Fitting a minibinder to the β-strands of a SnoaL-like domain

A surface built mostly of β-strands poses a problem of mixed chemistry. At this site on a bacterial SnoaL-like domain protein, valine, leucine and isoleucine side chains lie among histidines, serines and arginines, and a partner has to cover nonpolar carbon without stranding polar groups that were content in water. The partner in this study was a 79-residue minibinder, altered in rounds that each began from the best design so far. Every structure and every effect on binding described here came from computation, not from experiment.

Target sequence: MTPDDFMRRYEAATNAHDLAGTLELIAEDAVYLFSDRTSHIGKPAIKNALAANFASIRNETYAISGLRWLAASEAVAVCIYEFRWSGEINGEAASGSGRGTSVLRRDDGHWLVAHEHLSSGGLE

Starting binder: RPPLSDEDQRIVARALVVAAIDHHEEEDAEFFRRHSDEELVDLAVEAMRARRNGELGGVSPDVQRLARHLKLALPPEAR

Folding the sequences together gives this model.
Amino acid sequence: MTPDDFMRRYEAATNAHDLAGTLELIAEDAVYLFSDRTSHIGKPAIKNALAANFASIRNETYAISGLRWLAASEAVAVCIYEFRWSGEINGEAASGSGRGTSVLRRDDGHWLVAHEHLSSGGLE
Amino acid sequence: RPPLSDEDQRIVARALVVAAIDHHEEEDAEFFRRHSDEELVDLAVEAMRARRNGELGGVSPDVQRLARHLKLALPPEAR
Repeated sequence: MTPDDFMRRYEAATNAHDLAGTLELIAEDAVYLFSDRTSHIGKPAIKNALAANFASIRNETYAISGLRWLAASEAVAVCIYEFRWSGEINGEAASGSGRGTSVLRRDDGHWLVAHEHLSSGGLE
Repeated sequence: RPPLSDEDQRIVARALVVAAIDHHEEEDAEFFRRHSDEELVDLAVEAMRARRNGELGGVSPDVQRLARHLKLALPPEAR
């Protein structure tokens, strides 16, 4: 599985609201920094954040676009991208977007997200 | 797990530094202003190595401060 294939798998798991499947793609010691400036350190904290998002957003479509690899090696890969989601919160249409950076680490022949940094493209 | 190569460590360090520049508190603004991006990456590489080796208590104050901002020095949430 290439780093590009991994990011598509990650996107698909998020789209499916597959919490268990998404967590299998995340390192135990991962750090997630979200665009609301919250930090989620370690897989248990990240699980709680993802579960809350999956529970609150109905019929979500999540997409990654503009994927660019800043570095790729046999052990680590770093990419930047845009993300966009749309769905329903409390029966009303909702959407958001921003920019992301992901650091992937290869553990025992498998890619995992070790670091995810999301920033809003629209603080303005 | 084996250590990352020097090249791989620097690639990761740069991504973490970019995030730190984006997320730092105002109280750390002078620290980030007085260092070039490449100096911050050097400090981050040193911080990553020191954390891996359990040696964060012996590094310079600048390295230790950056390690805290990168979340490298924080204990797990359950501790």

The binder began with its first helix laid across the strands. Its Asp8, Ile11 and Val12 met a largely nonpolar patch formed by target Ala71, Val76, Val78 and Val103. Further along, binder Leu16 rested on target His115, while binder Ala19, Asp22 and His23 gathered around target His117. In the binder's loops, Arg1 formed a salt bridge with target Asp107, close to the like charge of target Arg105, and Lys71 lay against target Ile41.

The first round, A19L + E77Q, gave a poorer predicted binder. Binder Ala19 had sat against target His117, whereas Glu77, in a binder loop, had no lasting contact. The variant could not be placed reliably on the target. Leucine may have been too bulky for the space beside the histidine, but the two substitutions were not separated.

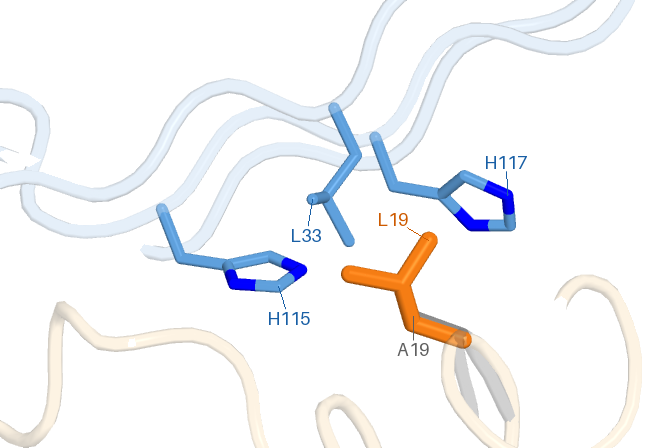
A19L laid onto the earlier pose near target Leu33, His115 and His117, with the old side chain gray, the new one orange and target residues blue. Dashes in these pictures mark polar contacts in a single prediction; the description keeps to bonds found in a majority of the models.

V12I was expected to reduce affinity. Binder Val12 had nestled against target Val76 and Val103, and with isoleucine the binding mode became uncertain. Both side chains are nonpolar and β-branched, so the likely difficulty was fitting one more carbon into a snug space.

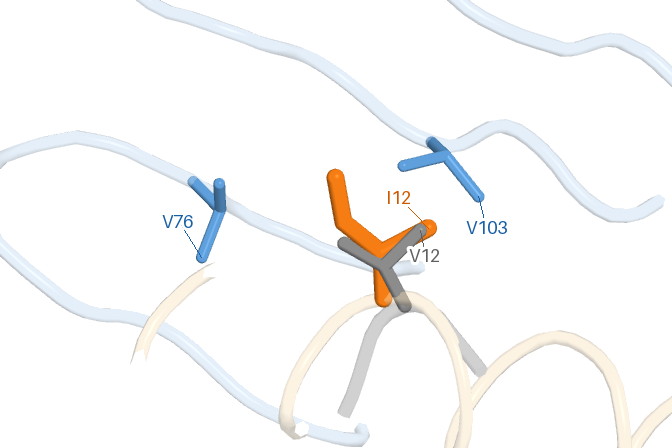
V12I beside target Val76 and Val103.

L4A, in the loop before the first helix, produced a better predicted binder and was kept. Binder Leu4 had only grazed target Ala75, and alanine grazed both that residue and target Val76. Such faint contacts did not explain the gain, though a smaller side chain may have let the loop settle more easily.

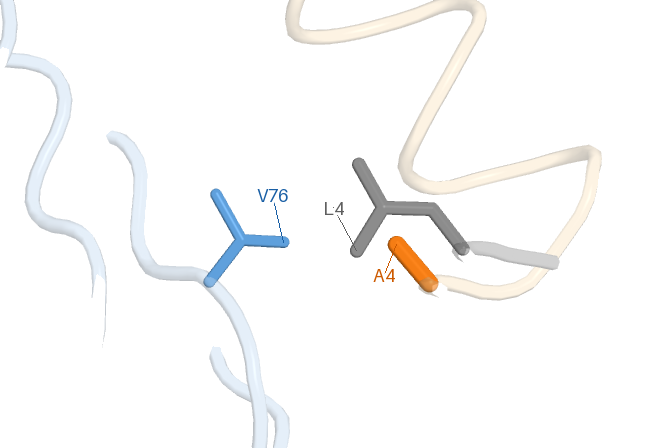
L4A near target Val76, with the old binder laid onto the new pose.

With R1Q + Q9E, the design became a much poorer predicted binder. In the best design so far, binder Arg1 only brushed target Arg106, and Gln9 on the helix had no regular partner. The pair removed a positive charge and added a negative one, and no dependable complex emerged.

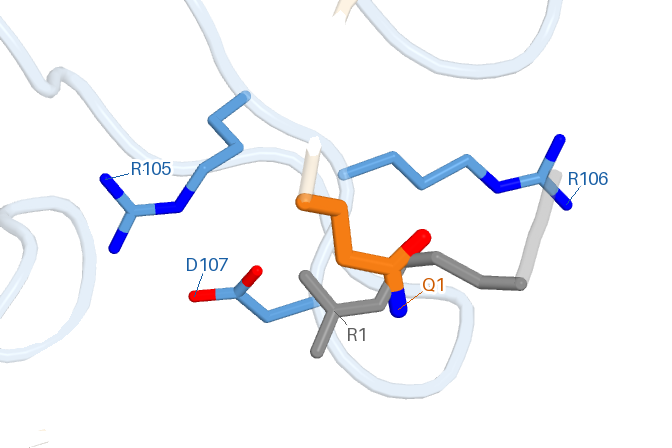
R1Q from R1Q + Q9E, laid onto the earlier pose near target Arg105, Arg106 and Asp107.

R1Q alone was also expected to reduce affinity sharply. The pose was again unresolved, so Q9E was not needed for a loss of this kind. Binder Arg1's light contact with target Arg106 offered little explanation.

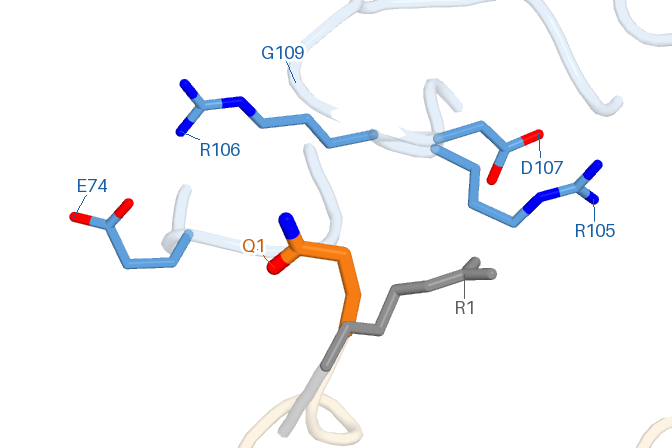
R1Q near target Glu74, Arg105, Arg106 and Asp107.

Next came L16I, a far poorer predicted binder. Binder Leu16 had leaned on the ring of target His115, and its isomer yielded no trustworthy pose. Isoleucine branches closer to the backbone and is less at ease in a helix, which suggested that shape mattered here as well as hydrophobicity.

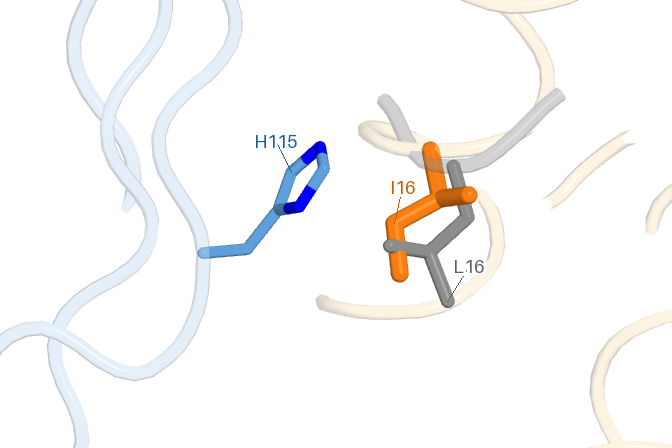
L16I beside target His115.

R1Q + L74N was expected to reduce affinity greatly. Binder Arg1 and Leu74, both in loops, had only skimmed target Arg106 and Asp29 respectively, and the variant's position was uncertain. Since R1Q had caused a large loss unaided, this round said little about L74N.

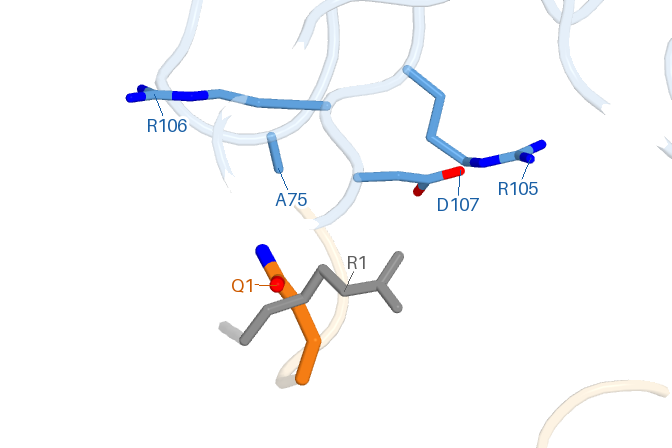
R1Q from R1Q + L74N, laid onto the earlier pose near target Ala75, Arg105, Arg106 and Asp107.

K71A likewise made a much poorer predicted binder. Binder Lys71 had no persistent target contact at this stage, yet shortening it left the complex poorly defined. The contacts did not account for this, and an effect on the loop's conformation was only a possibility.

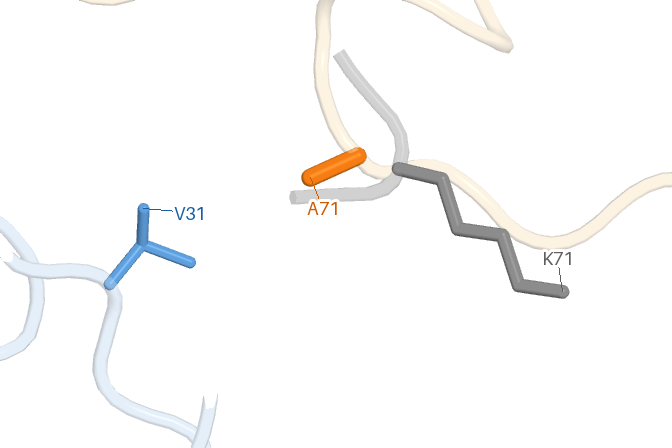
K71A laid onto the earlier pose near target Val31.

The combination R1Q + L70P was expected to enhance affinity, and both substitutions were carried forward. Binder Gln1 lay against target Ala75 and hydrogen-bonded to the backbone of target Arg106, which arginine had merely brushed. Binder Pro70 lightly touched target Val31 and Ile41, where leucine had made no steady contact. Elsewhere, binder Lys71 gained a hydrogen bond to target Ser39, and binder Val12 gained contact with target Val76. Binder Asp8 moved onto target Ala71, giving up its contact with Val76 and its hydrogen bond to Ser73.

Because R1Q alone had been damaging in the same background, its effect evidently depended on L70P. Proline restricts the backbone and may have organized the loop for binding, although it was never tested without the glutamine.

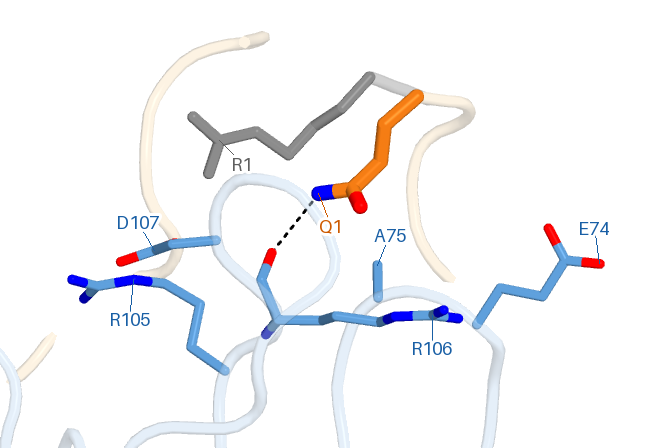
R1Q from R1Q + L70P, near target Glu74, Ala75, Arg105, Arg106 and Asp107.

H23F + L72D gave a far poorer predicted binder. Binder His23 had rested on target Leu33 and Arg37, while Leu72 in the binder's loop had just reached target Val31. No reliable pose was found. Placing a carboxylate near a valine could be costly, but this round alone could not assign the loss.

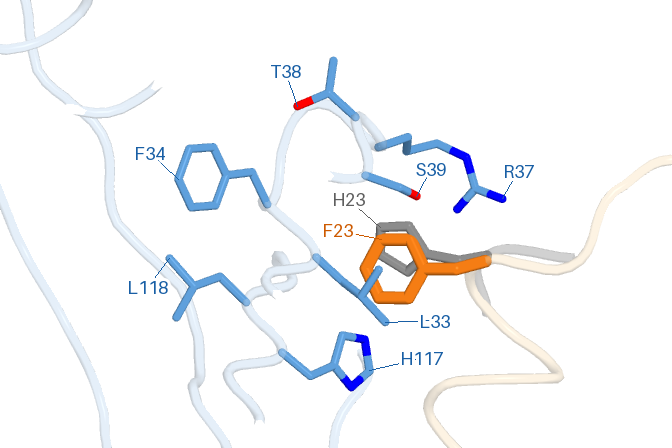
H23F from H23F + L72D, laid onto the earlier pose near target Leu33, Arg37 and His117.

H23F + G57D was a better predicted binder and became the best design so far. Binder Phe23 kept the contacts with target Leu33 and Arg37 and added one with target His117. Position 57, in a binder loop, had no steady contact before or after. A nonpolar aromatic ring is well suited to lying among a leucine, an arginine and a histidine, making phenylalanine the plausible contributor, though it was not isolated. The result also pointed to L72D as the likely liability in the preceding round.

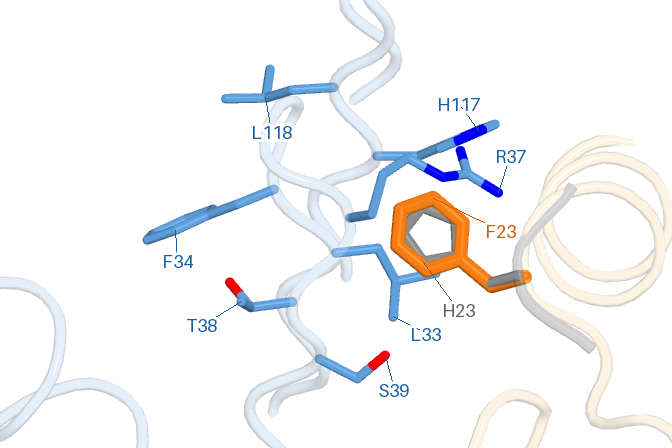
H23F from H23F + G57D, near target Leu33, Arg37 and His117.

On its own, L74N was expected to reduce affinity substantially. Binder Leu74 now lay against target Val103 and Ala114, and the asparagine variant had no well-defined pose. A shorter, polar amide was probably a poor cover for these hydrocarbon side chains.

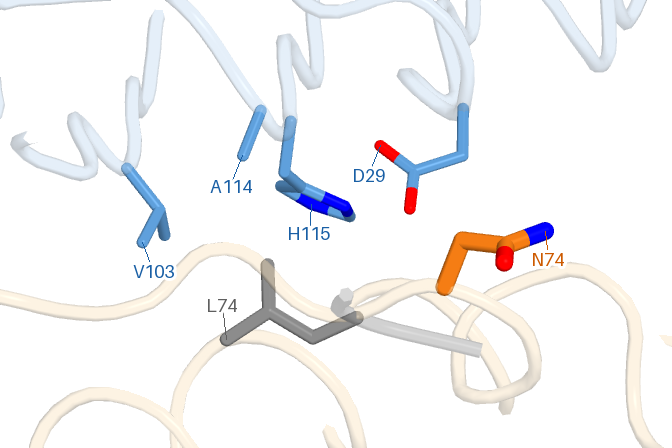
L74N laid onto the earlier pose near target Asp29, Val103, Ala114 and His115.

L16K produced a much poorer predicted binder. Binder Lys16 preserved leucine's contact with target His115 and even hydrogen-bonded to it. However, the hydrogen bonds from binder Gln1 to the target Arg106 backbone and from binder Lys71 to target Ser39 disappeared. The new bond apparently could not repay those losses and the cost of drawing a charge out of water.

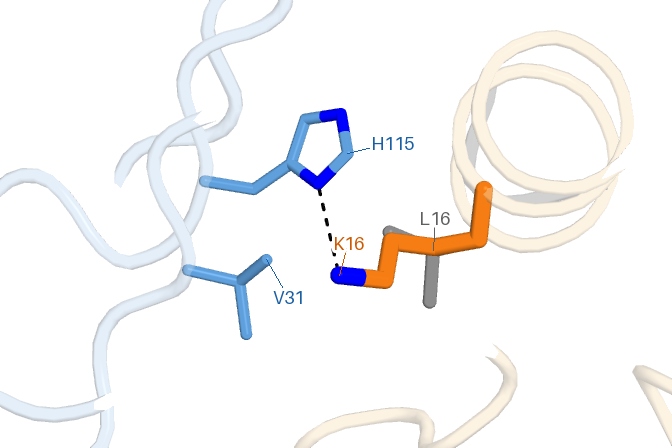
L16K near target Val31 and His115.

H69N was expected to enhance affinity and was retained. Neither histidine nor asparagine at this binder loop position engaged the target consistently, so contacts left the gain unexplained. Asparagine often suits turns and might have helped shape the loop beside binder Pro70.

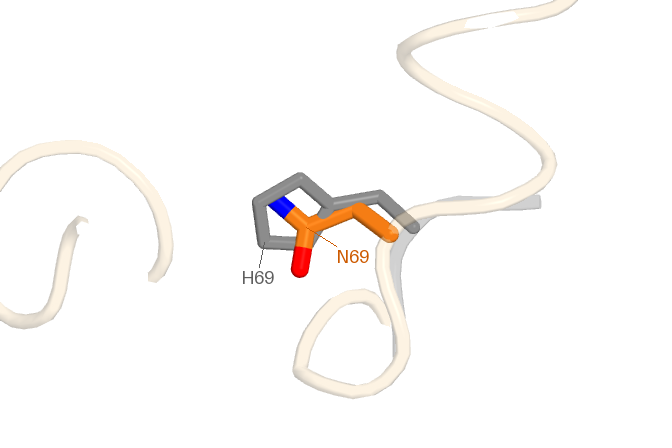
H69N, with no target residue close enough to be drawn.

D22Q was a far poorer predicted binder. Binder Asp22 had formed a salt bridge and a backbone hydrogen bond with target Arg37, and had both touched and hydrogen-bonded to target His117. With glutamine, the complex could not be modelled with confidence. A longer, neutral amide cannot supply the salt bridge and presumably also missed the geometry of this polar network.

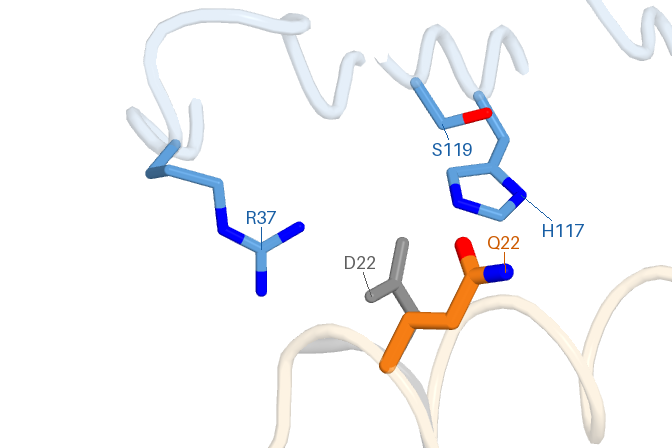
D22Q laid onto the earlier pose near target Arg37, His117 and Ser119.

The substitution K71M was expected to reduce affinity. Binder Lys71 had lain along target Leu33 and hydrogen-bonded to target Ser39, whereas methionine only skimmed target Val31, Ser39 and Ile41. Binder Asp8, Val12 and Ala73 also lost their respective contacts with target Ala71, Val78 and Val31. Methionine imitates lysine's long chain but lacks its amino group, which by now seemed to help hold the loop in place.

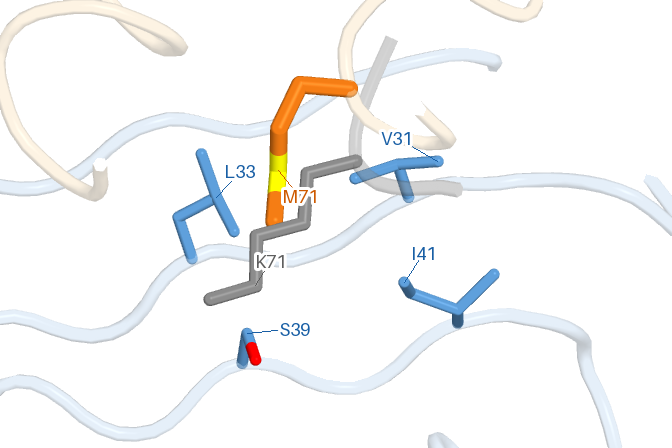
K71M near target Val31, Leu33, Ser39 and Ile41.

I11W gave a poorer predicted binder. Binder Ile11 had fitted against target Leu70, Ala71 and Val78. Tryptophan kept the Leu70 and Ala71 contacts and hydrogen-bonded to the Leu70 backbone, while binder Pro75 gained contact with target Arg105, but the Val78 contact was lost. The broad, flat ring seemingly matched this patch less well than a compact aliphatic group.

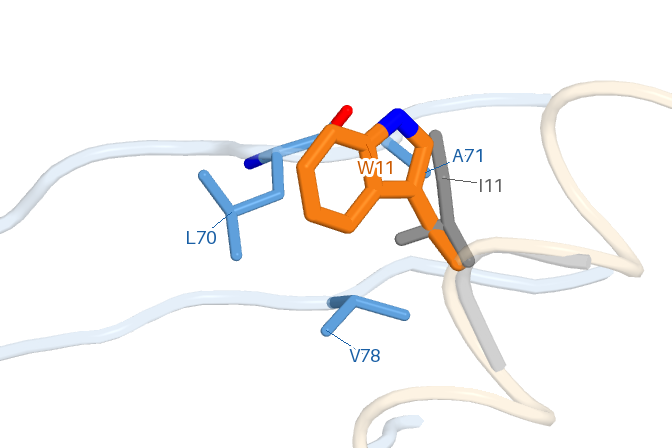
I11W near target Leu70, Ala71 and Val78.

For D22Q + K71S, a large reduction in affinity was expected. The pair altered both binder Asp22, the partner of target Arg37 and His117, and binder Lys71, the partner of target Leu33 and Ser39, and the pose became unreliable. D22Q had already done that alone, so serine's share was unknown.

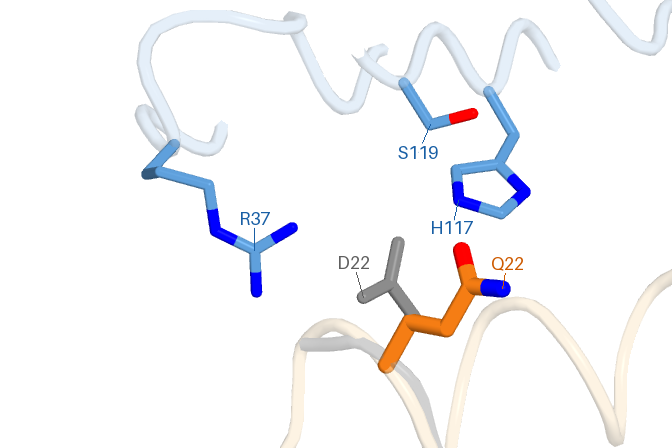
D22Q from D22Q + K71S, laid onto the earlier pose near target Arg37, His117 and Ser119.

I11L + A19D made a much poorer predicted binder. Binder Ile11 had covered target Leu70, Ala71 and Val78, and binder Ala19 had adjoined target His117, but the variant found no convincing placement. Altered branching at position 11, a larger and charged group at position 19, or both could have been responsible.

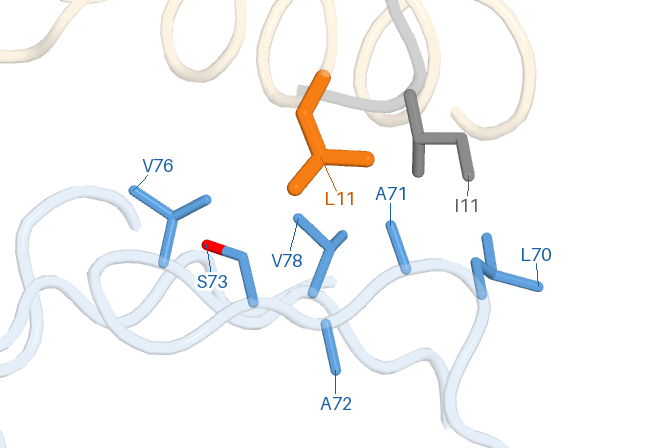
I11L from I11L + A19D, near target Leu70, Ala71, Val76 and Val78.

The best design overall carried R1Q + L4A + H23F + G57D + H69N + L70P. It was a far better predicted binder than the starting design, and its interface was modelled with confidence.

Final binder: QPPASDEDQRIVARALVVAAIDFHEEEDAEFFRRHSDEELVDLAVEAMRARRNGELDGVSPDVQRLARNPKLALPPEAR

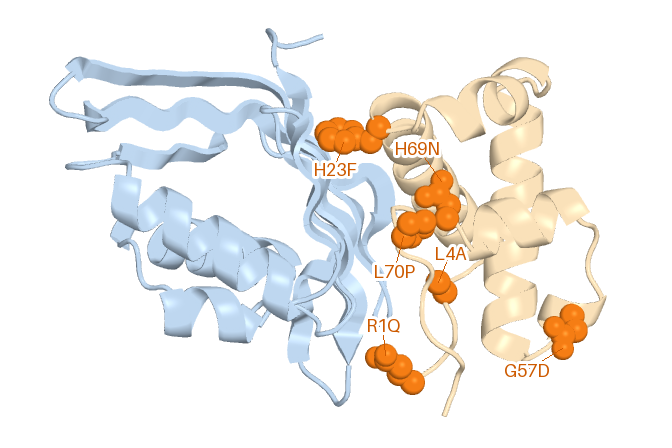
The whole final complex, with the target pale blue, the binder pale orange and the side chains that differ from the start as orange spheres.

Against this target, the predictions favored a first helix with closely fitted nonpolar side chains: binder Ile11 on target Leu70, Ala71 and Val78, binder Val12 on target Val76, Val78 and Val103, and binder Leu16 on target His115. Around target Arg37 and His117, they favored the short carboxylate of binder Asp22 and the ring of Phe23, which also covered target Leu33. Binder Ala19 seemed best left small, although it was changed only in pairs.

In the binder's loops, the predictions favored Lys71 for reaching target Ser39, leucine over asparagine at position 74, and Gln1 when accompanied by Pro70. Ala4 and Asn69 improved predicted binding with little or no direct contact. The changes to avoid were extra bulk or altered branching at the helix's nonpolar contacts, loss of the charge on Asp22 or Lys71, and polar replacements for contacting leucines. At positions 11 and 16, even a new hydrogen bond did not make up for the fit it appeared to disturb.